Researcher: How does an antibody grip a mostly helical surface where arginines and lysines surround a few hydrophobic side chains? The target is the small subunit of Leuconostoc acetohydroxyacid synthase, or possibly one domain of it.

Target sequence: MDKTFITRVYNRPGLLVRFASVLTRLNLNIKSLMVTPDEDQKISTISFIFESQDDKQTATVRRNLLKQLDVLTVNDGFCHY

Starting antibody Fv: VH: QVQLQESGAGLVKPSETLSLTCGVAGGSIGDDFWSWIRQPPGKGLEWIGEIVGSDNTKYNPSLKSRVTISVDTSKSQFSLKLSSVTAADTAVYYCAREGEEPGFLGDLAYWGQGTLVTVSS VL: DIQMTQSPSILSASVGDRVTITCRASQSIAFFLAWYQQKPGKAPTLVIYDINSLQSGVPSRFSGTESGTEFTLTISSLQPDDFATYYCQQVSFGATTFGQGTKLEIK

Predicted structure:
């Protein structure tokens, strides 16, 4: 099942490598990813989609992203379907 | 603080299965990465594999055909089975867990004391 | 698979010396390199994670640096407690790999 996460980060050199490596280590593929900076450009929002087998795997991804340097929050994206 | 303790038979016969359990105190298994590492006497460290959650595993390619790592969350334990052992599998076996602080990804902050397993006929 | 080659295999040094231990990756790796110290009969202990971050409780005389595919552990003024075997570790692209180890001995 496709899951969307909305994450807020300090997007510094090395952040995206760490971010993607969490999913790679869990044998998960990022299906889409977009990075959008905030107006003051100190914080960026990363919106991404990955296929998750169940809620346990989704929680594992969230917790391990939150362990990474410069990741501030990880929230579920809203989906209308 | 998280504390890890290896347990299991210290002597295993060739061709049999090596079986170890790591007990976890001061925390739960949860969504953390839990690893097995071994060290033959007088030699270097060799990563065996890791598990996260109940069934997401990765194994050292050289051992993959013989290794199973599993979790029993009700007992706060995770286990190693290594089948078809030979004298080359004689080693000190460690269980380990990665750190909690930002920046950790596979870096092992918590280690058990290690247990020697001897494979001998 | 990424191979980690440590050098030297054995390093003889005196208290007060500045020593360096090198770990070279067979190809470019991300920022996932750690250093461990191991004393005889004991489990390894984490010294440096994420290339250059000191683990809690590790003295500031330890430092880590990188240059391309080479990663270096430096001890700026060697103390008696620092004589041990050191291992590097990488986690990239599937499986974790340790270097072969460097034994740091009293000269």
């Amino acid at each position: 099942m496709d899951k969307t996460f909305i994450t807020r980060v300090y997007n510094r050199p090395g952040l995206l490598v760490r971010f993607a490596s969490v999913l790679t280590r869990l044998n998960l593929n990022i299906k889409s990813l977009m990075v959008t900076p905030d107006e003051d450009q100190k914080i960026s929002t990363i919106s991404f989609i990955f296929e998750s087998q169940d809620d346990k795997q989704t929680a594992t991804v969230r917790r391990n992203l939150l362990k990474q340097l410069d990741v501030l929050t990880v929230n579920d994206g809203f989906c209308h379907y | 603080q998280v504390q890890l303790q290896e347990s299991g038979a210290g002597l295993v016969k060739p061709s049999e299965t090596l079986s170890l359990t790591c007990g976890v105190a001061g925390g739960s298994i949860g969504d953390d990465f839990w690893s097995w590492i071994r060290q033959p006497p007088g030699k270097g460290l060799e990563w065996i594999g890791e598990i996260v959650g109940s069934d997401n595993t990765k194994y050292n390619p050289s051992l993959k055909s013989r290794v199973t790592i599993s979790v029993d969350t009700s007992k706060s334990q995770f286990s190693l089975k290594l089948s078809s052992v030979t004298a080359a599998d004689t080693a000190v076996y460690y269980c380990a867990r990665e750190g909690e602080e930002p920046g950790f990804l596979g870096d092992l902050a918590y280690w058990g004391q290690g247990t020697l397993v001897t494979v001998s006929s | 698979d990424i191979q980690m080659t440590q050098s030297p295999s054995i390093l003889s040094a005196s208290v007060g010396d500045r020593v360096t231990i090198t770990c070279r990756a067979s190809q470019s790796i991300a920022f996932f390199l750690a250093w461990y110290q191991q004393k005889p009969g004991k489990a390894p202990t984490l010294v440096i994670y994420d290339i250059n971050s000191l683990q809690s409780g590790v003295p500031s005389r330890f430092s880590g640096t990188e240059s391309g595919t080479e990663f270096t552990l430096t001890i700026s003024s060697l103390q008696p407690d620092d004589f041990a075997t050191y291992y590097c570790q990488q986690v990239s692209f599937g499986a974790t790999t340790f270097g072969q180890g460097t034994k740091l001995e009293i000269k």

Modeller: It has to compensate for the charges it buries. All structures and outcomes here are computed, and none is confirmed by measurement. HC and LC mark the binder's heavy and light chains, and unmarked residues belong to the target. Numbering is sequential along each chain.

At the start, HC Asp31 and HC Asp32 pair with Arg63, HC Glu50 with Arg25, HC Glu98 with Arg25 and Lys67, and LC Asp50 with Arg18. HC Phe33, LC Phe31 and LC Phe32 supply aromatic packing.

Researcher: Does HC D32E/G53N make binding tighter, looser or the same?

Modeller: Tighter, by prediction, so this candidate becomes the working design. The longer HC Glu32 keeps the Arg63 salt bridge and also reaches Lys67. HC Gly53 has no stable contact, whereas the asparagine rests against Lys56 and Thr60 and hydrogen bonds to both. HC Asn56 gains a bond to Asn27, while HC Val52 loses its packing on Leu26. Either change could supply the benefit.

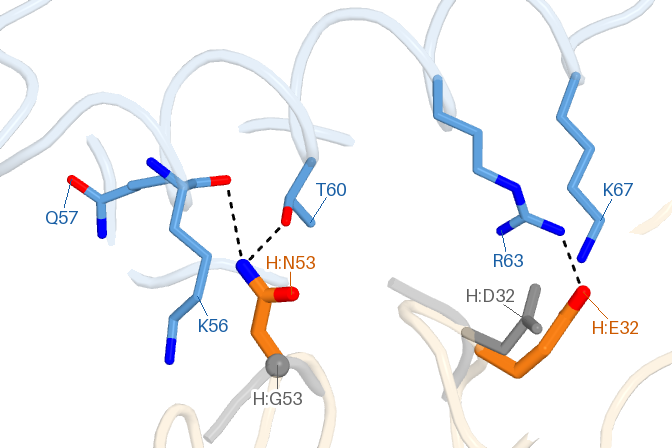
HC G53N/D32E, with old side chains gray and new ones orange, beside target Lys56, Gln57, Thr60, Arg63 and Lys67 in blue. Throughout, dashed lines are the polar contacts of just the one model drawn; the text goes by what most predictions agree on, which may be fewer bonds.

Researcher: How does HC F33Y/G103D with LC G94F alter the interaction?

Modeller: The predicted interaction is greatly diminished, and the working design stays. Beforehand, HC Phe33 lies against Arg25 and Leu26, the HC Gly103 backbone bonds to Arg18, and LC Gly94 makes no lasting contact. The candidate cannot be placed reliably on the target, so its contacts cannot tell us which change is responsible.

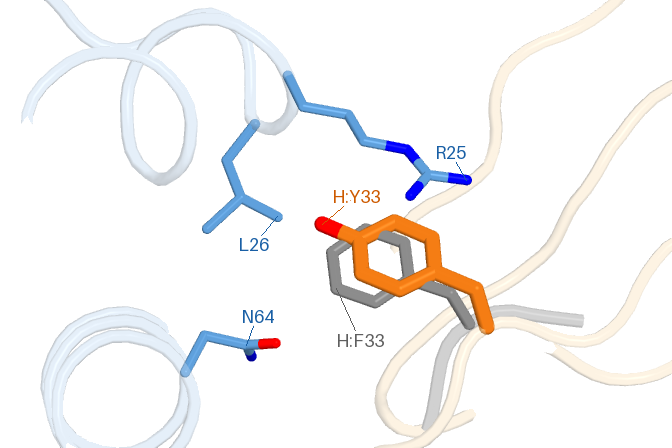
HC F33Y with target Arg25, Leu26 and Asn64.

Researcher: What is the expected effect of HC D31G/G99K with LC F93S?

Modeller: It is expected to diminish binding sharply, and is set aside. It removes the HC Asp31 salt bridge to Arg63 and puts a lysine where the HC Gly99 backbone bonds to Lys67. LC Phe93 only grazes Thr24 to begin with. No dependable pose emerges, but trading negative charge for positive plausibly suits this basic surface poorly.

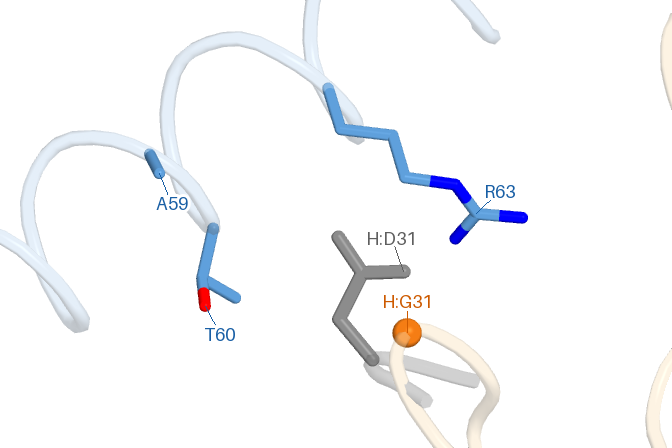
HC D31G, laid onto the earlier design's pose, with target Ala59, Thr60 and Arg63.

Researcher: What is the verdict on HC F104M?

Modeller: Predicted binding is tighter, and the change is kept. The phenylalanine in this CDR-H3 position just brushes Lys67 and Gln68, while the methionine makes a backbone hydrogen bond to Gln68. HC Leu105 now packs against Ser21 and Arg25, and LC Phe31 against Arg18, although HC Asn53 loses its Thr60 packing and HC Lys58 its Asn27 bond. A flexible side chain may let the loop settle better.

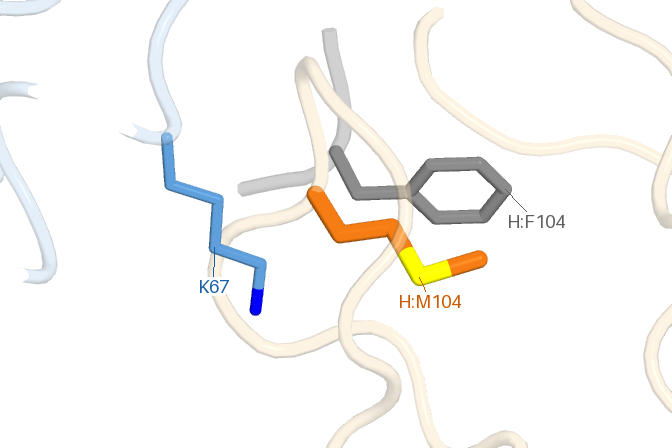
HC F104M with target Lys67.

Researcher: What does HC D31K/N56Y/L105I do to the interaction?

Modeller: The modelled interaction is much weaker, so nothing carries forward. In the working design, HC Asp31 pairs with Arg63, HC Asn56 bonds to the Leu26 backbone, and HC Leu105 leans on Ser21 and Arg25. The new arrangement is too uncertain to read. Repulsion between the lysine and Arg63 is a reasonable suspicion, but the other changes could matter as much.

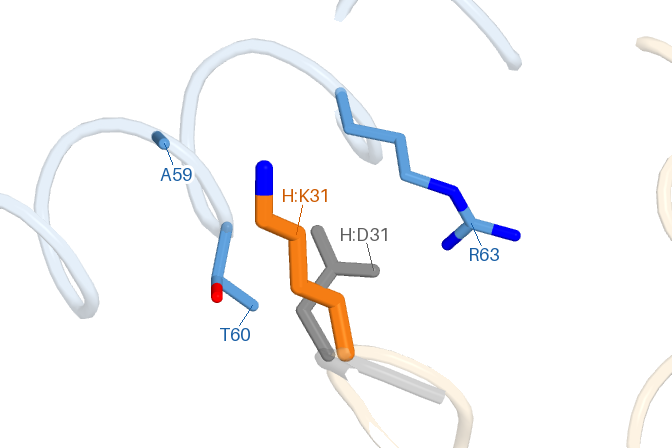
HC D31K with target Ala59, Thr60 and Arg63.

Researcher: What should I expect from HC K58N/G103D with LC F93G?

Modeller: It is expected to enhance binding, and becomes the working design. HC Asp103 retains the glycine's backbone bond with Lys67, adds a salt bridge and a backbone bond to Arg18, bonds to the Leu69 backbone, and packs against Arg18 and Leu69. HC Asn58 exchanges the lysine's Thr24 backbone bond and Arg25 packing for hydrogen bonds to the Arg25 backbone and Asn27.

In return, LC Gly93 gives up the ring's packing on Ser21 and Thr24, HC Met104 loses its Gln68 bond, and HC Leu105 its Arg25 packing. The aspartate looks useful, but this candidate does not isolate it.

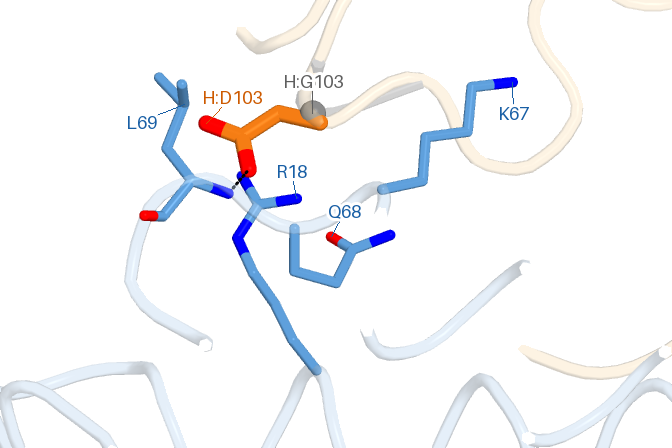
HC G103D with target Arg18, Lys67, Gln68 and Leu69.

Researcher: Is HC V52L/S54P/E98D tighter, looser or the same?

Modeller: Looser, as computed, and it is dropped. HC positions 52 and 54 have marginal contact at most, before or after. HC Glu98 bridges Arg25 and Lys67, but the shorter aspartate holds only Arg25. HC Glu32 also switches from Arg63 to Lys67, and HC Asn53 loses its hold on Lys56 and Thr60. Reduced reach may contribute, as may a disturbed CDR-H2 loop.

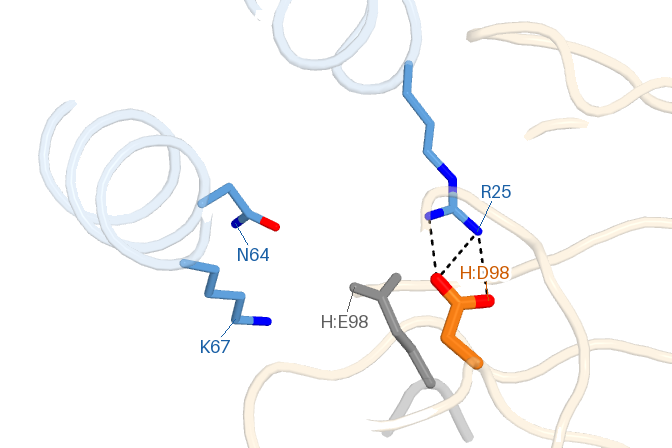
HC E98D with target Arg25, Asn64 and Lys67.

Researcher: How does HC N58P alter the interaction?

Modeller: It is greatly diminished in the prediction, so the asparagine stays. Proline still sits against Arg25 and Asn27, but makes none of the asparagine's hydrogen bonds to them. Nearby HC Asn56 also loses its bonds to Leu26 and Asn27. Proline cannot donate a hydrogen bond and restricts the backbone, which probably disrupts this whole polar network.

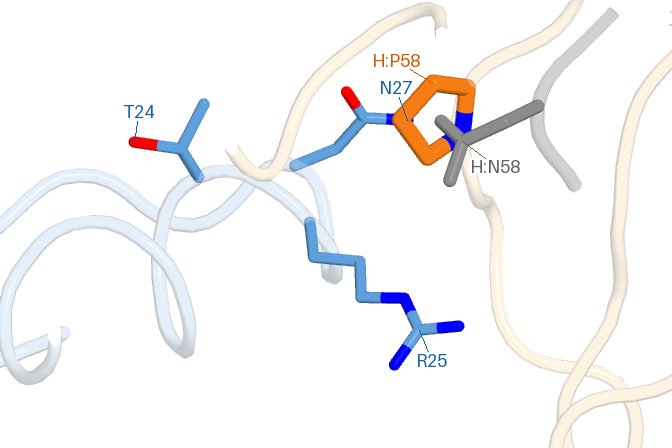
HC N58P with target Thr24, Arg25 and Asn27.

Researcher: What effect is expected from HC N53D?

Modeller: Essentially no effect on binding is expected, and the working design keeps asparagine. Aspartate preserves the Lys56 packing and Thr60 hydrogen bond without forming a salt bridge. Elsewhere, HC Val52 gains packing on Thr60 and HC Glu32 loses its Arg63 pairing. Adding an acid near a lysine does not automatically help.

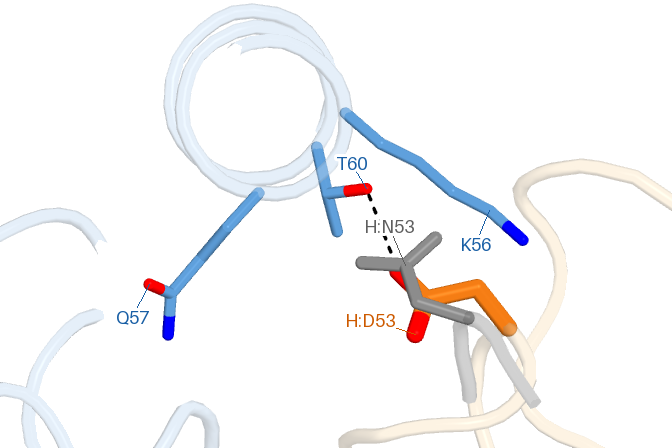
HC N53D with target Lys56, Gln57 and Thr60.

Researcher: What is the verdict on HC N58R/M104F?

Modeller: Predicted binding is far looser, and neither change is kept. HC Arg58 bonds to the Thr24 and Arg25 backbones but lacks the asparagine's link to Asn27. HC position 104 makes only glancing contact either way, yet backbone bonds from HC Gly99 to Lys67 and HC Asp103 to Arg18 disappear. This fits the earlier preference for methionine, though the arginine may share the cost.

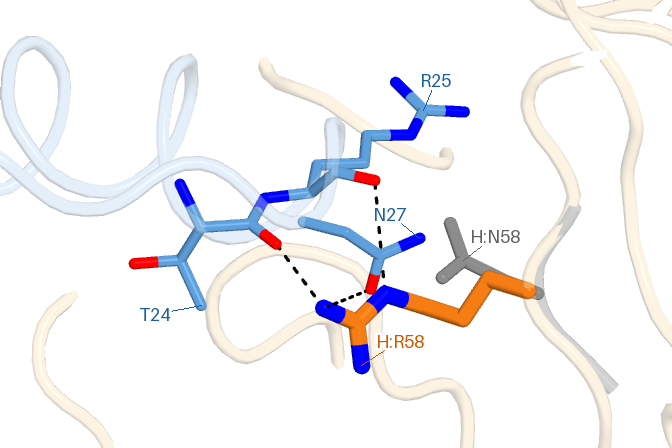
HC N58R with target Thr24, Arg25 and Asn27.

Researcher: How does HC F33Y alone affect the interaction?

Modeller: The computed interaction is severely diminished, so phenylalanine remains. Its ring lies against Arg25 and Leu26, and the tyrosine version yields no trustworthy pose. Perhaps the added hydroxyl finds neither room nor a partner. This change could be enough to explain the earlier result for HC F33Y/G103D with LC G94F.

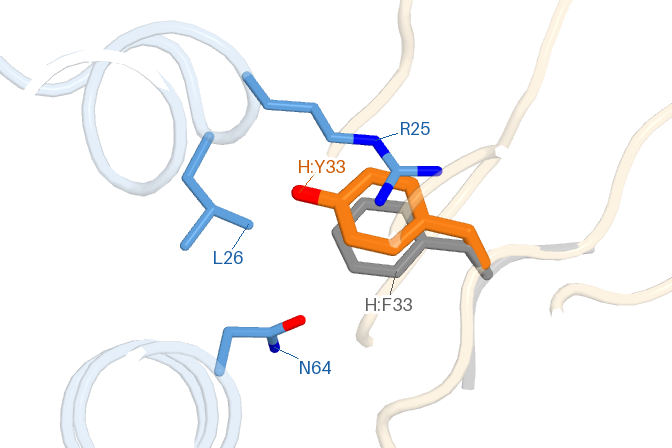
HC F33Y, laid onto the earlier design's pose, with target Arg25, Leu26 and Asn64.

Researcher: What is the expected effect of HC E32Y with LC V91S/G94F?

Modeller: It is expected to weaken binding greatly, and is not adopted. HC Tyr32 loses the glutamate's Arg63 salt bridge and finds no replacement. LC position 91 has no stable contact either way, and LC position 94 only skims the target. HC Asn53, HC Asn56 and HC Gly99 lose contacts too. The missing acid may matter, but that bridge also vanishes with HC N53D at little cost, so it is unlikely to explain everything.

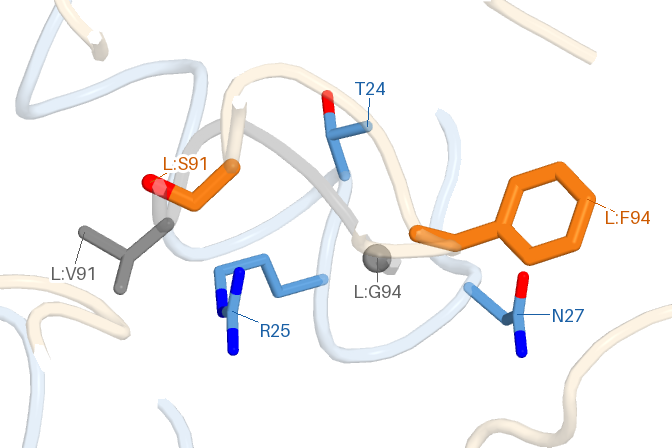
LC G94F/V91S with target Thr24, Arg25 and Asn27.

Researcher: Does HC N56R/E98D/G106F come out tighter, looser or the same?

Modeller: Looser in the prediction, leaving the working design unchanged. HC Arg56 keeps the bond to the Leu26 backbone but loses the Leu26 packing and Asn27 bond. HC Asp98 pairs with Arg63 and Lys67, letting go of Arg25. HC Phe106 packs against Ser21, Val22 and Arg25, where glycine hardly makes contact, while HC Leu105 loses its Ser21 packing. The added bulk apparently does not repay the losses.

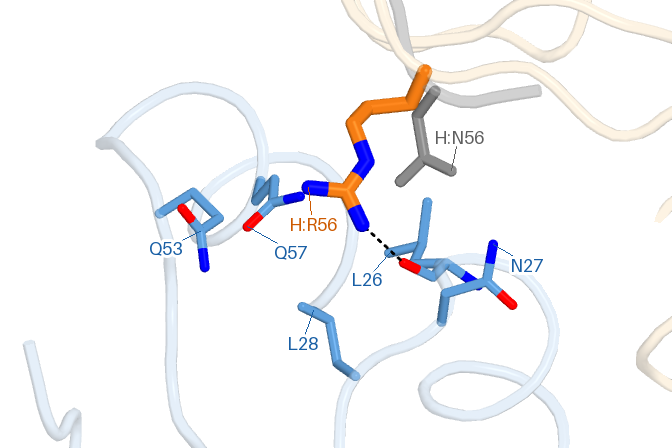
HC N56R with target Leu26, Asn27, Leu28, Gln53 and Gln57.

Researcher: How does HC D103L alter the interaction?

Modeller: The modelled interaction is diminished, so aspartate stays. Leucine still packs against Arg18 and Leu69, but this position loses its salt bridge and its hydrogen bonds to Arg18, Lys67 and Leu69. LC Phe31 also slips off Arg18, although HC Pro102 gains a backbone bond with Leu69. Because leucine and aspartate have similar shapes, this suggests that the polar contacts matter beyond filling space.

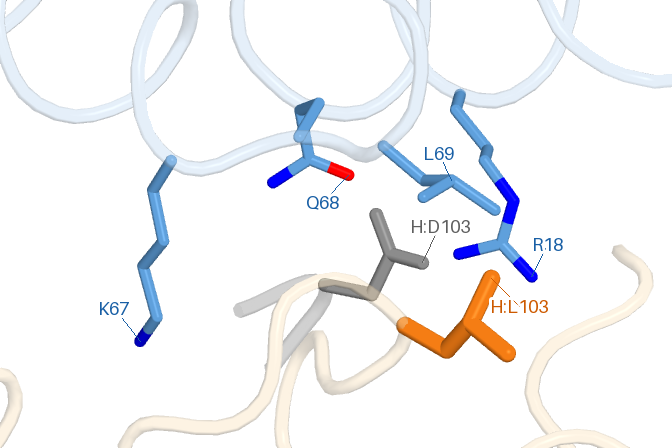
HC D103L with target Arg18, Lys67, Gln68 and Leu69.

Researcher: What should I expect from HC E50Y/N53Y/D103E?

Modeller: It is expected to diminish binding, and is left out. HC Tyr50 replaces the Arg25 salt bridge with a bond to that residue's backbone. HC Tyr53 keeps the Lys56 packing but loses the Thr60 bond. Of the aspartate's contacts, HC Glu103 retains only the backbone bond to Arg18, hinting that length matters as well as charge. The links from HC Asn56 and HC Asn58 to Asn27 also go, and no single change can be blamed.

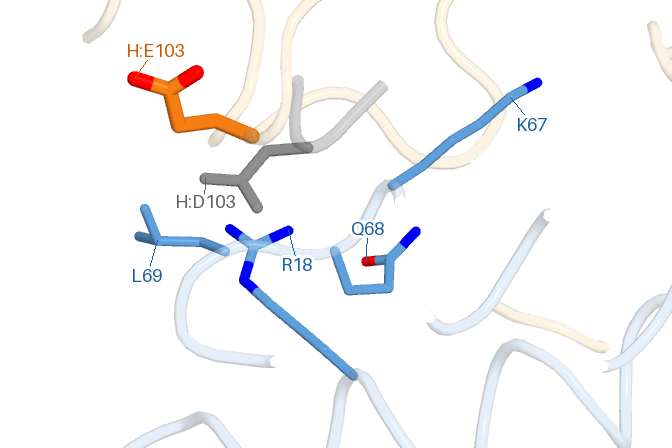
HC D103E with target Arg18, Lys67, Gln68 and Leu69.

Researcher: Which design is best overall?

Modeller: The one carrying HC D32E/G53N/K58N/G103D/F104M and LC F93G. It is predicted to bind far better than the start, with moderate confidence in the modelled interface.

Final sequence: VH: QVQLQESGAGLVKPSETLSLTCGVAGGSIGDEFWSWIRQPPGKGLEWIGEIVNSDNTNYNPSLKSRVTISVDTSKSQFSLKLSSVTAADTAVYYCAREGEEPDMLGDLAYWGQGTLVTVSS VL: DIQMTQSPSILSASVGDRVTITCRASQSIAFFLAWYQQKPGKAPTLVIYDINSLQSGVPSRFSGTESGTEFTLTISSLQPDDFATYYCQQVSGGATTFGQGTKLEIK

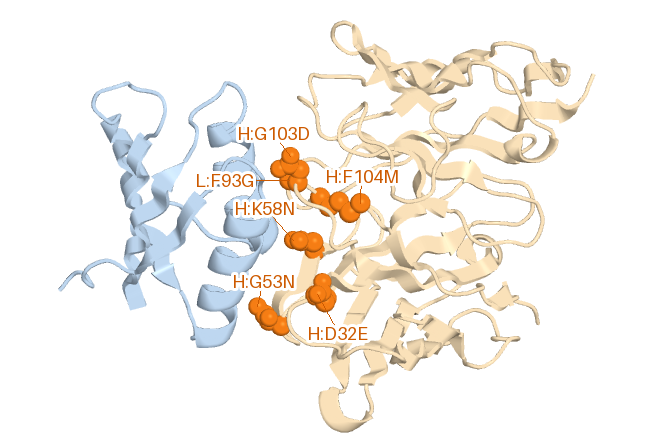
The whole final complex, with the target pale blue, the binder pale orange, and side chains that differ from the start as orange spheres.

Researcher: What does this target want from a binder?

Modeller: The predictions favor acids placed to reach its basic residues: HC Asp31 and HC Glu32 at Arg63, HC Glu50 at Arg25, HC Glu98 between Arg25 and Lys67, and HC Asp103 and LC Asp50 at Arg18. Of these, only HC Asp103 is supported by an isolated change.

They also favor compact hydrogen-bonding side chains in CDR-H2, with HC Asn56 and HC Asn58 around Asn27, and asparagine or aspartate at HC position 53 beside Thr60. Nonpolar packing comes from HC Phe33 on Arg25 and Leu26, HC Pro102 on Leu69, HC Leu105 on Ser21 and Val22, and LC Phe31 and LC Phe32 around Val17 and Arg18. Methionine is preferred to phenylalanine at HC position 104, despite little direct contact.

The clearest things to avoid are tyrosine at HC position 33, proline at HC position 58 and leucine at HC position 103. Candidates that add positive charge or shorten HC Glu98 also fare worse in the predictions, though always alongside other changes.